Side-chain replacements in a nanobody against a CPCC family protein

The target is a CPCC family cysteine-rich protein from Bacillales: MQRTQCPCCKCLTLEERGNDDICIVCDWEDDGQDDSYADKVYGGPNGEYSLSQARENFKAHGTMYNKLEYKPSAKEEEIKSLLINTYKKLDFDKYI

The starting binder is a nanobody (VHH): EVQLVESGGGVVQPGGSLRLSCAASGSIYFIYNMYWYRQAAGIERELIATINASGPTKYVDSVKGRFTISRDNSENTMYLQMNSLRAEDTGLYYCAAHIVVDGVVFLYWGQGTLVTVSS

Co-folded model of the target and the binder:
Amino acid sequence: MQRTQCPCCKCLTLEERGNDDICIVCDWEDDGQDDSYADKVYGGPNGEYSLSQARENFKAHGTMYNKLEYKPSAKEEEIKSLLINTYKKLDFDKYI
Amino acid sequence: EVQLVESGGGVVQPGGSLRLSCAASGSIYFIYNMYWYRQAAGIERELIATINASGPTKYVDSVKGRFTISRDNSENTMYLQMNSLRAEDTGLYYCAAHIVVDGVVFLYWGQGTLVTVSS
């Protein structure tokens, strides 16, 4: 079966939801959180970030992390754009 | 051709320490995320630590506080410092990395290095 959407960035980077896989685009580890509990901080590998905060950070600068933790080089920013373009165009969810 | 090669595995007593290395070589444009997985006999391979190119790290709870992932981007090398080792840490340890080659990102795997924790 094809990839499914990351709950943080919506890119098609996950094989299945809730399997603790890390999204290559935004770095969010999918612990099964979704919209219903997006404002809660669960801890664990995602630390002090809620899904809502991770989503805001992704929209602002391309990852779940805030600017204090994430200071990408110019080359890393180029690669982030490549990753977003690569994974946003897969339409595998239309049959699930 | 890109290769990942692990080293540093061995036999150690409970409570001991080991440091694993993973060196990447080949025609590499950029190494994005790097990962450590482990696999005990009869169990699915488990992601235990990850490190982003900019430094942020993640750990599974079973190793948090005992293991430290780090990387040296100038040497294309990642490390795993393993302290306070337990018998249940025994297994084959794999590095993996998302690496950009010719404008495309692929996931590459090493062959694994064996860690045995026993008295």
């Amino acid at each position: 079966m094809q990839r499914t959407q990351c709950p943080c960035c919506k890119c098609l980077t996950l094989e299945e939801r809730g399997n603790d896989d890390i999204c290559i685009v935004c770095d969010w580890e999918d612990d099964g959180q979704d919209d219903s509990y997006a404002d809660k901080v669960y801890g664990g590998p995602n630390g002090e970030y809620s899904l809502s905060q991770a989503r805001e950070n992704f929209k602002a600068h391309g990852t779940m992390y805030n600017k204090l933790e994430y200071k990408p080089s110019a080359k890393e920013e180029e690669i982030k754009s490549l990753l977003i373009n690569t994974y946003k165009k897969l339409d595998f969810d239309k049959y699930i | 051709e890109v290769q990942l090669v692990e080293s540093g595995g061995g036999v150690v007593q409970p409570g001991g320490s080991l440091r694993l290395s993973c060196a990447a070589s080949g025609s590499i444009y950029f190494i994005y995320n790097m990962y450590w997985y482990r696999q005990a006999a009869g169990i699915e391979r488990e992601l235990i630590a990850t490190i982003n190119a900019s430094g942020p790290t993640k750990y599974v709870d079973s190793v948090k506080g005992r293991f430290t992932i780090s990387r040296d981007n100038s040497e294309n090398t990642m490390y795993l410092q393993m302290n306070s080792l337990r018998a249940e840490d025994t297994g084959l340890y794999y590095c993996a990395a998302h690496i950009v080659v010719d404008g495309v990102v692929f996931l590459y795997w090493g062959q694994g290095t064996l860690v045995t924790v026993s008295s």

The site combines a helical face of the target, from Lys75 to Leu83, with a patch around Ile22, Ile24 and Asp27 and loops carrying Pro45, Tyr65 and Tyr70. The binder's CDR1 and CDR3 lie against the helix and Ile24, while CDR2 reaches across Asp27 to the loops. Residues are numbered sequentially along each chain. All structures and binding outcomes here are computed, not measured.

The Phe30→Leu, Ser54→Arg, Val105→Thr variant should bind the target less avidly than the starting design. Originally, Phe30 rests on target Lys75, Glu76 and Ile79, Ser54 hydrogen-bonds to target Glu76, and Val105 meets target Leu83. The variant has no reliable modelled placement, so the loss cannot be traced to any one contact.

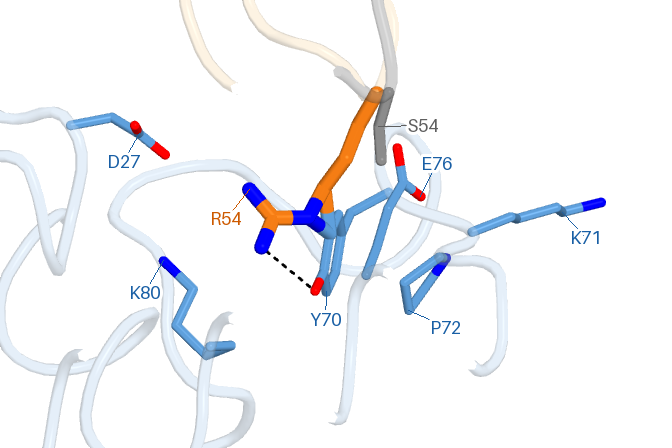
Ser54→Arg is shown with the old side chain in gray, the new one in orange, and target residues including Tyr70 and Glu76 in blue. Here and below, any dashes link polar atoms that lie close in one sampled model; only those that persist from model to model count as bonds in the text.

If Thr50→Phe and Lys58→Arg are made, the binder is predicted to bind better. Phe50 keeps threonine's contact with target Ile22 and extends to Asp27. Arg58 retains lysine's hydrogen bonds to the target backbone at Asp27 and Pro45, and trades a bond to Asn46 for one to Tyr65 and a salt bridge with Glu29. Both the broad ring and arginine's extra donors may help. This becomes the best design so far, and both replacements carry forward.

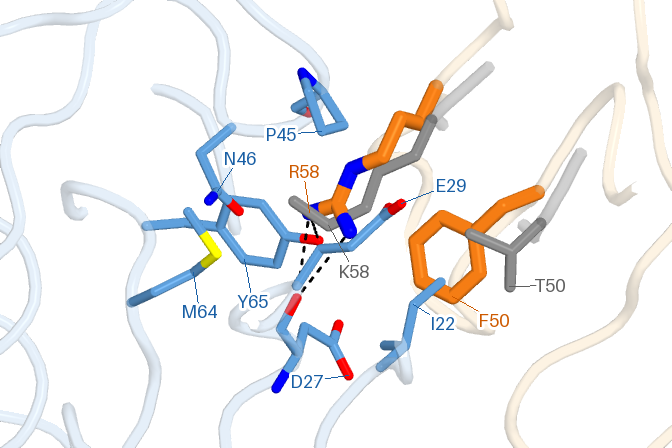
Lys58→Arg and Thr50→Phe are shown with target Ile22, Asp27, Glu29, Pro45 and Tyr65.

The computed affinity of the Tyr29→Phe, Phe30→Tyr variant comes out far behind that of the best design so far. Both original rings lie on the target helix, and phenylalanine lacks the hydroxyl available to Tyr29 for bonding to target Glu78. The variant's position on the target is uncertain, leaving the cause open.

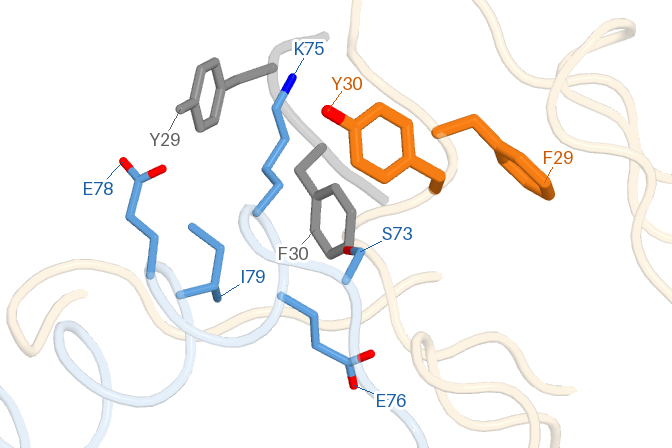
Tyr29→Phe and Phe30→Tyr are laid onto the earlier design's pose beside target Lys75, Glu76, Glu78 and Ile79.

The Tyr29→Gln, Phe50→Tyr variant is expected to lose affinity. Gln29 only grazes target Lys75, giving up tyrosine's helix packing and its bond to Glu78. Tyr50 adds hydrogen bonds to target Asp27 and Tyr65, while binder Pro56 leaves target Tyr70. The new polar contacts apparently do not repay what is lost.

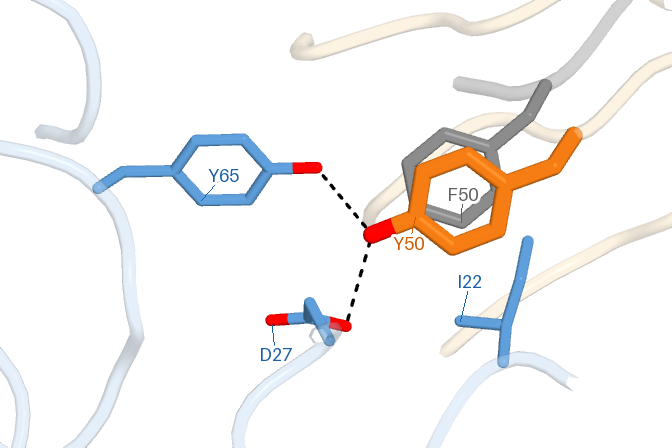
Phe50→Tyr is shown with target Ile22, Asp27 and Tyr65.

The Tyr32→Phe, Asn52→Asp variant should bind less avidly than the best design so far. Phe32 stays between target Ile24 and the helix but cannot hydrogen-bond to Lys80. Where Asn52 bonds to target Asp27 and Glu76, Asp52 sets a negative charge beside both acids. Repulsion is a likely contributor, and binder Asn33 also loses its bond to target Asp27.

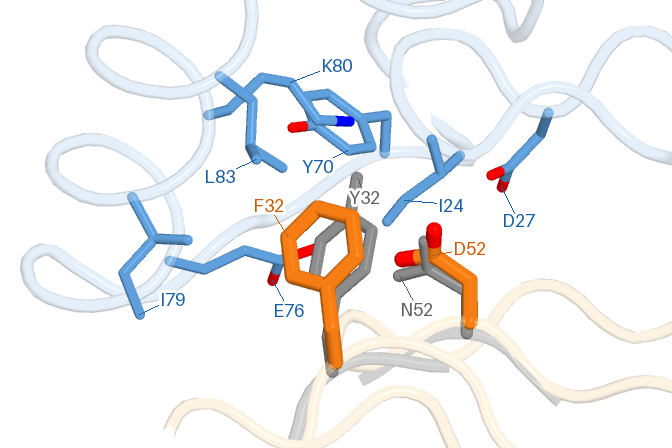
Tyr32→Phe and Asn52→Asp appear among target Ile24, Asp27, Glu76 and Lys80.

With Asn33→Arg and Phe106→Pro, the binder is predicted to bind better. In CDR1, Asn33 offers only a hydrogen bond to target Asp27. Arg33 forms a salt bridge with that acid, lies against target Ile24, and bonds to the backbone of Cys23 and Ile24. Position 106 in CDR3 makes no lasting contact with either side chain, so arginine is the likelier cause, though proline could affect the loop's shape. Both replacements are kept.

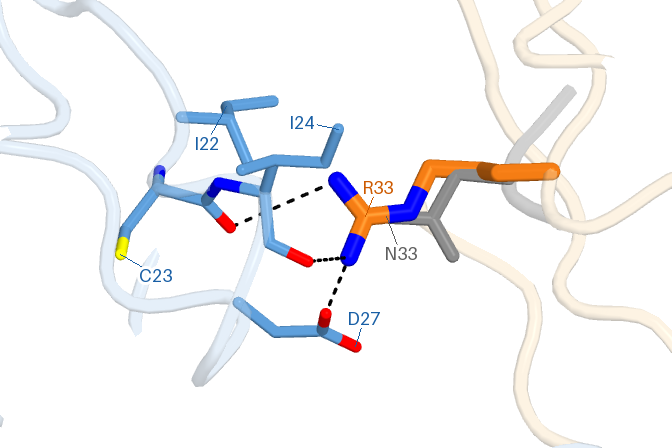
Asn33→Arg is shown with target Ile22, Cys23, Ile24 and Asp27.

The modelled affinity of the Tyr32→Phe, Gly55→Ser, Gly103→Arg variant falls far behind this new best design. Phe32 keeps its nonpolar neighbours but loses the hydrogen bonds to target Lys80 and the Ile24 backbone. Ser55 gains contact with target Tyr65 and Tyr70, and position 103 still only brushes target Leu82. The missing hydroxyl is a plausible cause, but it is not tested alone.

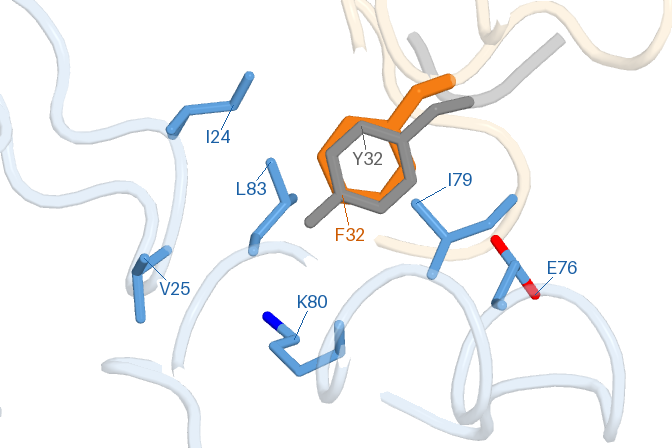
Tyr32→Phe appears among target Ile24, Ile79, Lys80 and Leu83.

The Tyr29→Phe, Tyr32→Lys variant is predicted to lose affinity. The binder shifts, and Phe29 settles on target Lys75 and Ile79, where tyrosine now touches the helix only lightly. Lys32 keeps the bond to the target's Ile24 backbone and pairs with Asp27, but abandons Ile79, Lys80 and Leu83. A flexible cation seems a poor substitute for a ring that bridges both surfaces.

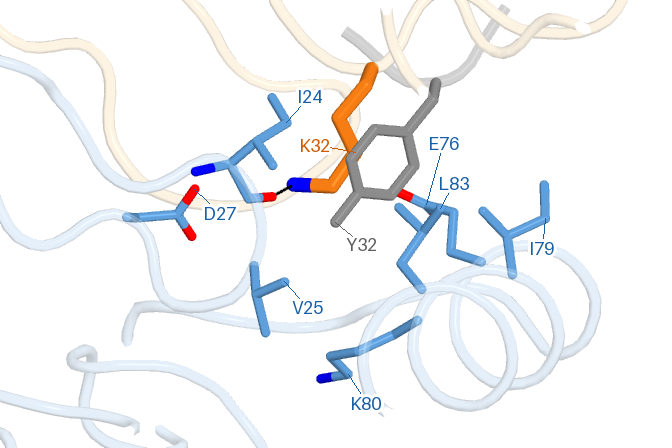
Tyr32→Lys is shown with target Ile24, Asp27, Ile79, Lys80 and Leu83.

The Phe30→Tyr, Val104→Glu variant should bind about as well as the best design so far. Tyr30 covers target Lys75, Glu76 and Ile79 just as phenylalanine does, and neither residue at CDR3 position 104 holds on to the target. There appears to be room for a hydroxyl at position 30, but neither replacement is carried forward.

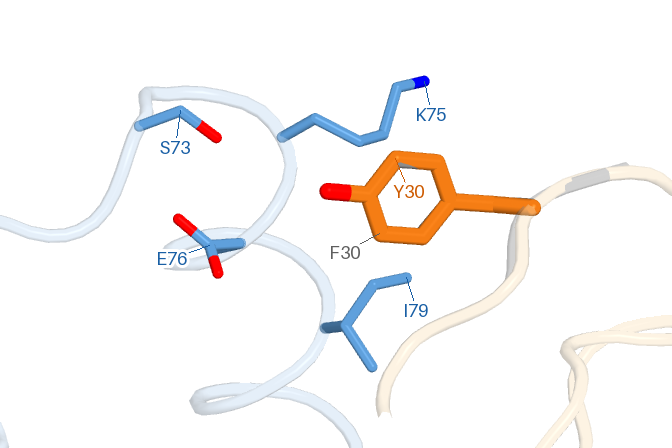
Phe30→Tyr is shown with target Ser73, Lys75, Glu76 and Ile79.

If Phe30→Tyr and Val104→Glu are joined by Pro56→Gly, predicted binding becomes far worse. Since the first two are neutral together, the comparison points to Gly56, which loses proline's packing on target Tyr65 and Tyr70 and may also loosen CDR2. The changes spread: binder Tyr30 leaves target Glu76, and binder Tyr32 loses its bonds to target Ile24 and Lys80. New CDR3 contacts around target Thr86 do not compensate.

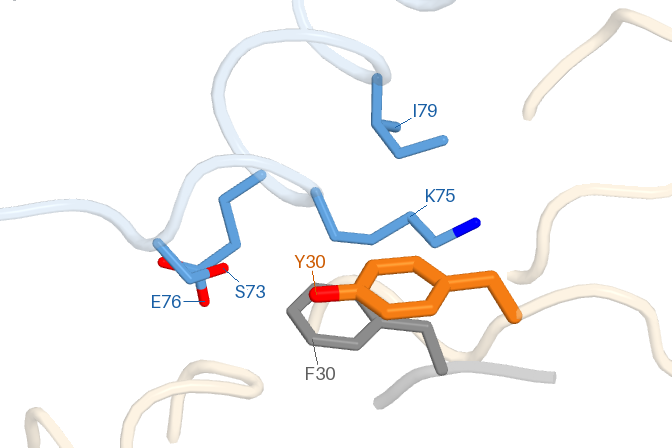
Phe30→Tyr in this variant appears beside target Lys75, Glu76 and Ile79.

The computed affinity of the Tyr32→Met, Asn52→Gln variant comes out far behind. Of tyrosine's partners on the target, Met32 keeps only Ile79, and it makes no hydrogen bond. The longer Gln52 still touches target Asp27 but bonds to Tyr65 instead. Hydrophobicity at one position and an amide at the other seem insufficient without the original shapes.

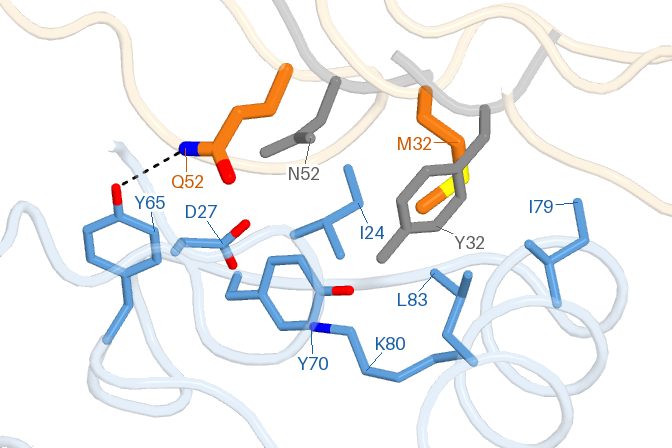
Tyr32→Met and Asn52→Gln are shown with target Ile24, Asp27, Tyr65 and Ile79.

The Phe30→Leu, Tyr32→Phe, Gly55→Arg variant is expected to lose a great deal of affinity. Leu30 reaches target Lys75 but no longer Glu76 or Ile79. Phe32 preserves the ring's packing without its hydrogen bonds, and Arg55 merely skims target Glu69 and Tyr70, adding little over glycine. The two CDR1 losses may well add up.

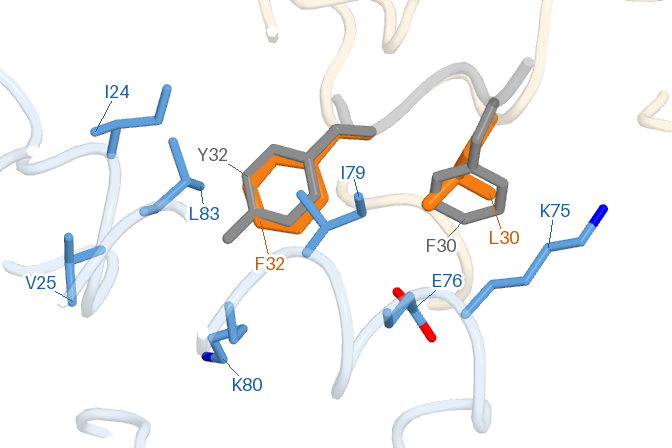
Tyr32→Phe and Phe30→Leu appear with target Ile24, Lys75, Ile79 and Lys80.

The Ser54→Ala, Pro56→Ile variant should bind much as the best design so far does. Ala54 loses serine's side-chain bond to target Glu76, but keeps the backbone bond and gains contact with Tyr70. Ile56 covers target Tyr65 and Tyr70 like proline, suggesting that nonpolar packing matters more here than proline's ring. Binder Tyr32 lets go of target Lys80 at no evident net cost. Neither replacement is kept.

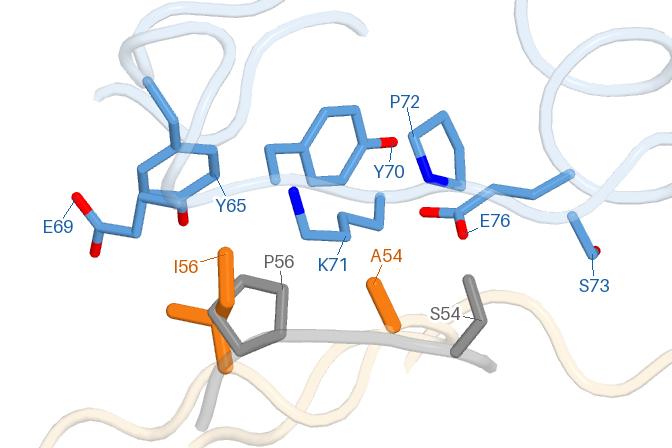
Ser54→Ala and Pro56→Ile are shown with target Tyr65, Tyr70 and Glu76.

If Gly55→Ile and Val105→Ile are made, the binder is predicted to bind worse. Ile55 presses on target Asp27, Tyr65 and Tyr70, where glycine hardly makes contact, and Ile105 meets target Leu83 as valine does. Meanwhile binder Tyr32 loses its hydrogen bonds and its contact with target Ile79. Added bulk may improve the fit locally while unseating CDR1.

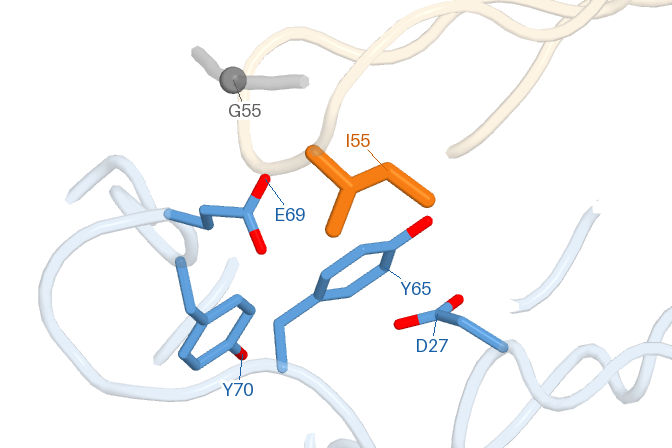
Gly55→Ile is shown with target Asp27, Tyr65, Glu69 and Tyr70.

The modelled affinity of the Tyr32→Asp, Arg33→Trp, Ser54→Thr variant lands far behind. No dependable arrangement of the complex emerges, so its contacts are unknown. Chemically, it removes the ring that spans target Ile24 and the helix, removes the charge paired with target Asp27, and adds a methyl group next to the hydroxyl that bonds to target Glu76.

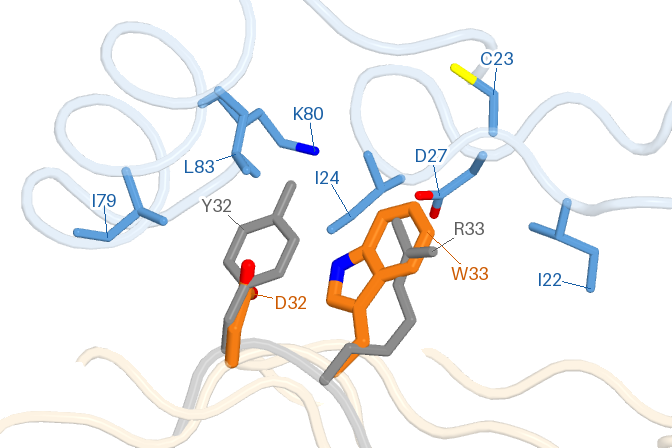
Arg33→Trp and Tyr32→Asp are laid onto the earlier design's pose beside target Ile24, Asp27 and Lys80.

The Pro56→Ile, Val104→Glu variant is expected to keep roughly the affinity of the best design so far. Isoleucine again stands in for proline on target Tyr65 and Tyr70, and position 104 stays free of steady contact. The bond from binder Tyr32 to target Lys80 again disappears while that to the Ile24 backbone remains, hinting that the latter matters more. The design stays unchanged.

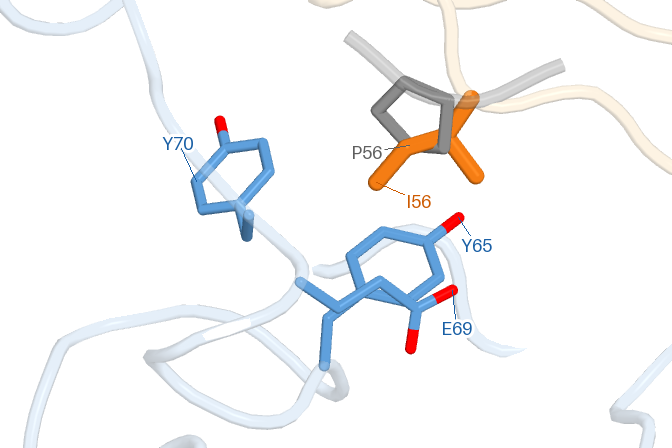
Pro56→Ile is shown with target Tyr65, Glu69 and Tyr70.

The Ala53→Tyr, Thr57→Ala, Val100→Tyr variant should bind more avidly than the best design so far. In CDR3, Tyr100 keeps valine's contact with target Ile79 and reaches on to Leu82. In CDR2, Tyr53 still rests on target Glu76, though without alanine's backbone bond, and position 57 has no stable contact before or after. Binder Arg58 exchanges its bonds to target Asp27 and Tyr65 for packing on Tyr65 and a salt bridge with Glu69. Wider coverage of the helix may explain the gain, but the credit cannot be divided. All three replacements carry forward.

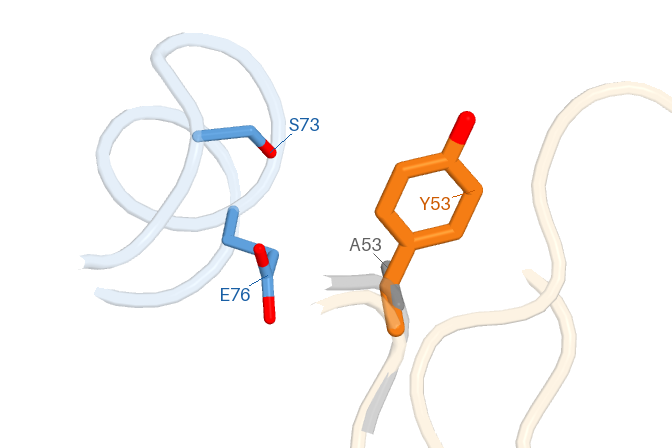
Ala53→Tyr is shown with target Ser73 and Glu76.

With Arg33→Asn and Tyr59→Phe, predicted binding is worse. Asn33 returns to a simple hydrogen bond with target Asp27, giving up the salt bridge and the grip on Cys23 and Ile24. Either ring at position 59 only grazes target Gly44 and Pro45. This supports the inference that arginine's length and charge suit position 33.

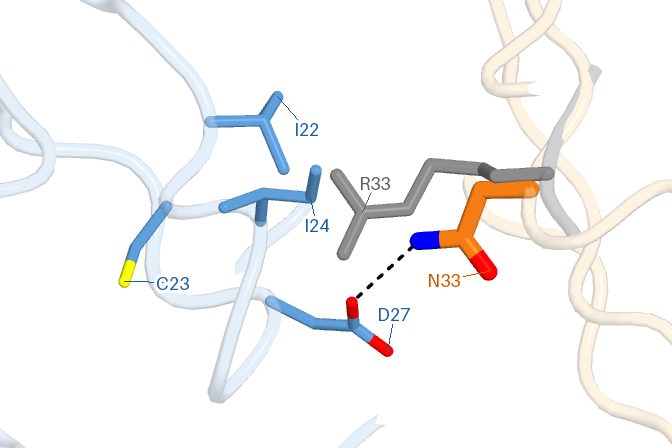
Arg33→Asn is shown with target Ile22, Cys23, Ile24 and Asp27.

The computed affinity of the Tyr53→Ser, Pro56→Tyr variant comes out far behind the best design so far. Ser53 swaps packing on target Glu76 for a hydrogen bond, while Tyr56 bonds to target Glu69 but leaves Tyr70. Binder Tyr29 and Tyr32 also lose their bonds to target Lys75 and Lys80, respectively. The added hydrogen bonds seem unable to offset a poorer overall fit.

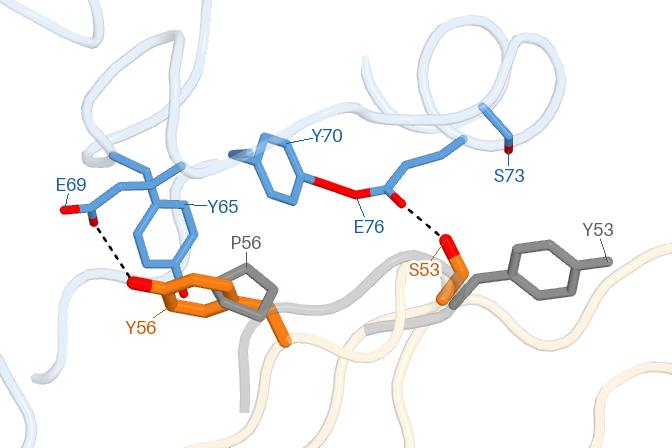
Pro56→Tyr and Tyr53→Ser appear with target Tyr65, Glu69, Tyr70 and Glu76.

The best design overall carries Asn33→Arg, Thr50→Phe, Ala53→Tyr, Thr57→Ala, Lys58→Arg, Val100→Tyr and Phe106→Pro. It is predicted to bind far better than the start, and its interface is modelled with confidence.

Its sequence is: EVQLVESGGGVVQPGGSLRLSCAASGSIYFIYRMYWYRQAAGIERELIAFINYSGPARYVDSVKGRFTISRDNSENTMYLQMNSLRAEDTGLYYCAAHIYVDGVVPLYWGQGTLVTVSS

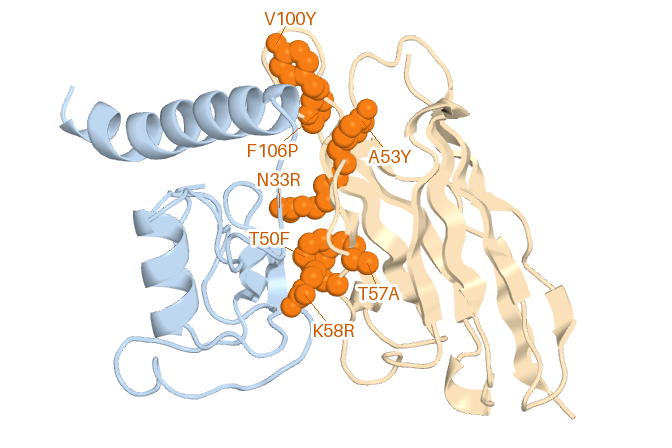
The whole complex is shown with the target in pale blue, the binder in pale orange, and side chains that differ from the start as orange spheres.

For this target, the predictions favor a CDR1 that joins packing to hydrogen bonding. Binder Tyr32 lies across target Ile24, Ile79, Lys80 and Leu83 and bonds to the Ile24 backbone. Every variant that replaces it fares worse, although each has other changes too. Beside it, a long, positive Arg33 suits target Asp27 and the nearby backbone, while an aromatic ring at binder position 30 covers the helix.

In CDR2, the favored combination has Phe50 over target Ile22, a short neutral amide at 52 beside target Asp27, and Arg58 within reach of the target's loop backbone and acids. Position 56 accepts a compact nonpolar side chain, proline or isoleucine, against target Tyr65 and Tyr70. Tyrosines at binder positions 53 and 100, introduced together, lie along the helix, while position 104 tolerates glutamate.

The predictions argue against glycine at 56 and, less directly, against an acid at 52, added bulk at 55, and the loss of the rings at 29 and 30. Above all, they favor added contacts that leave binder Tyr32 and Arg33 seated on the target.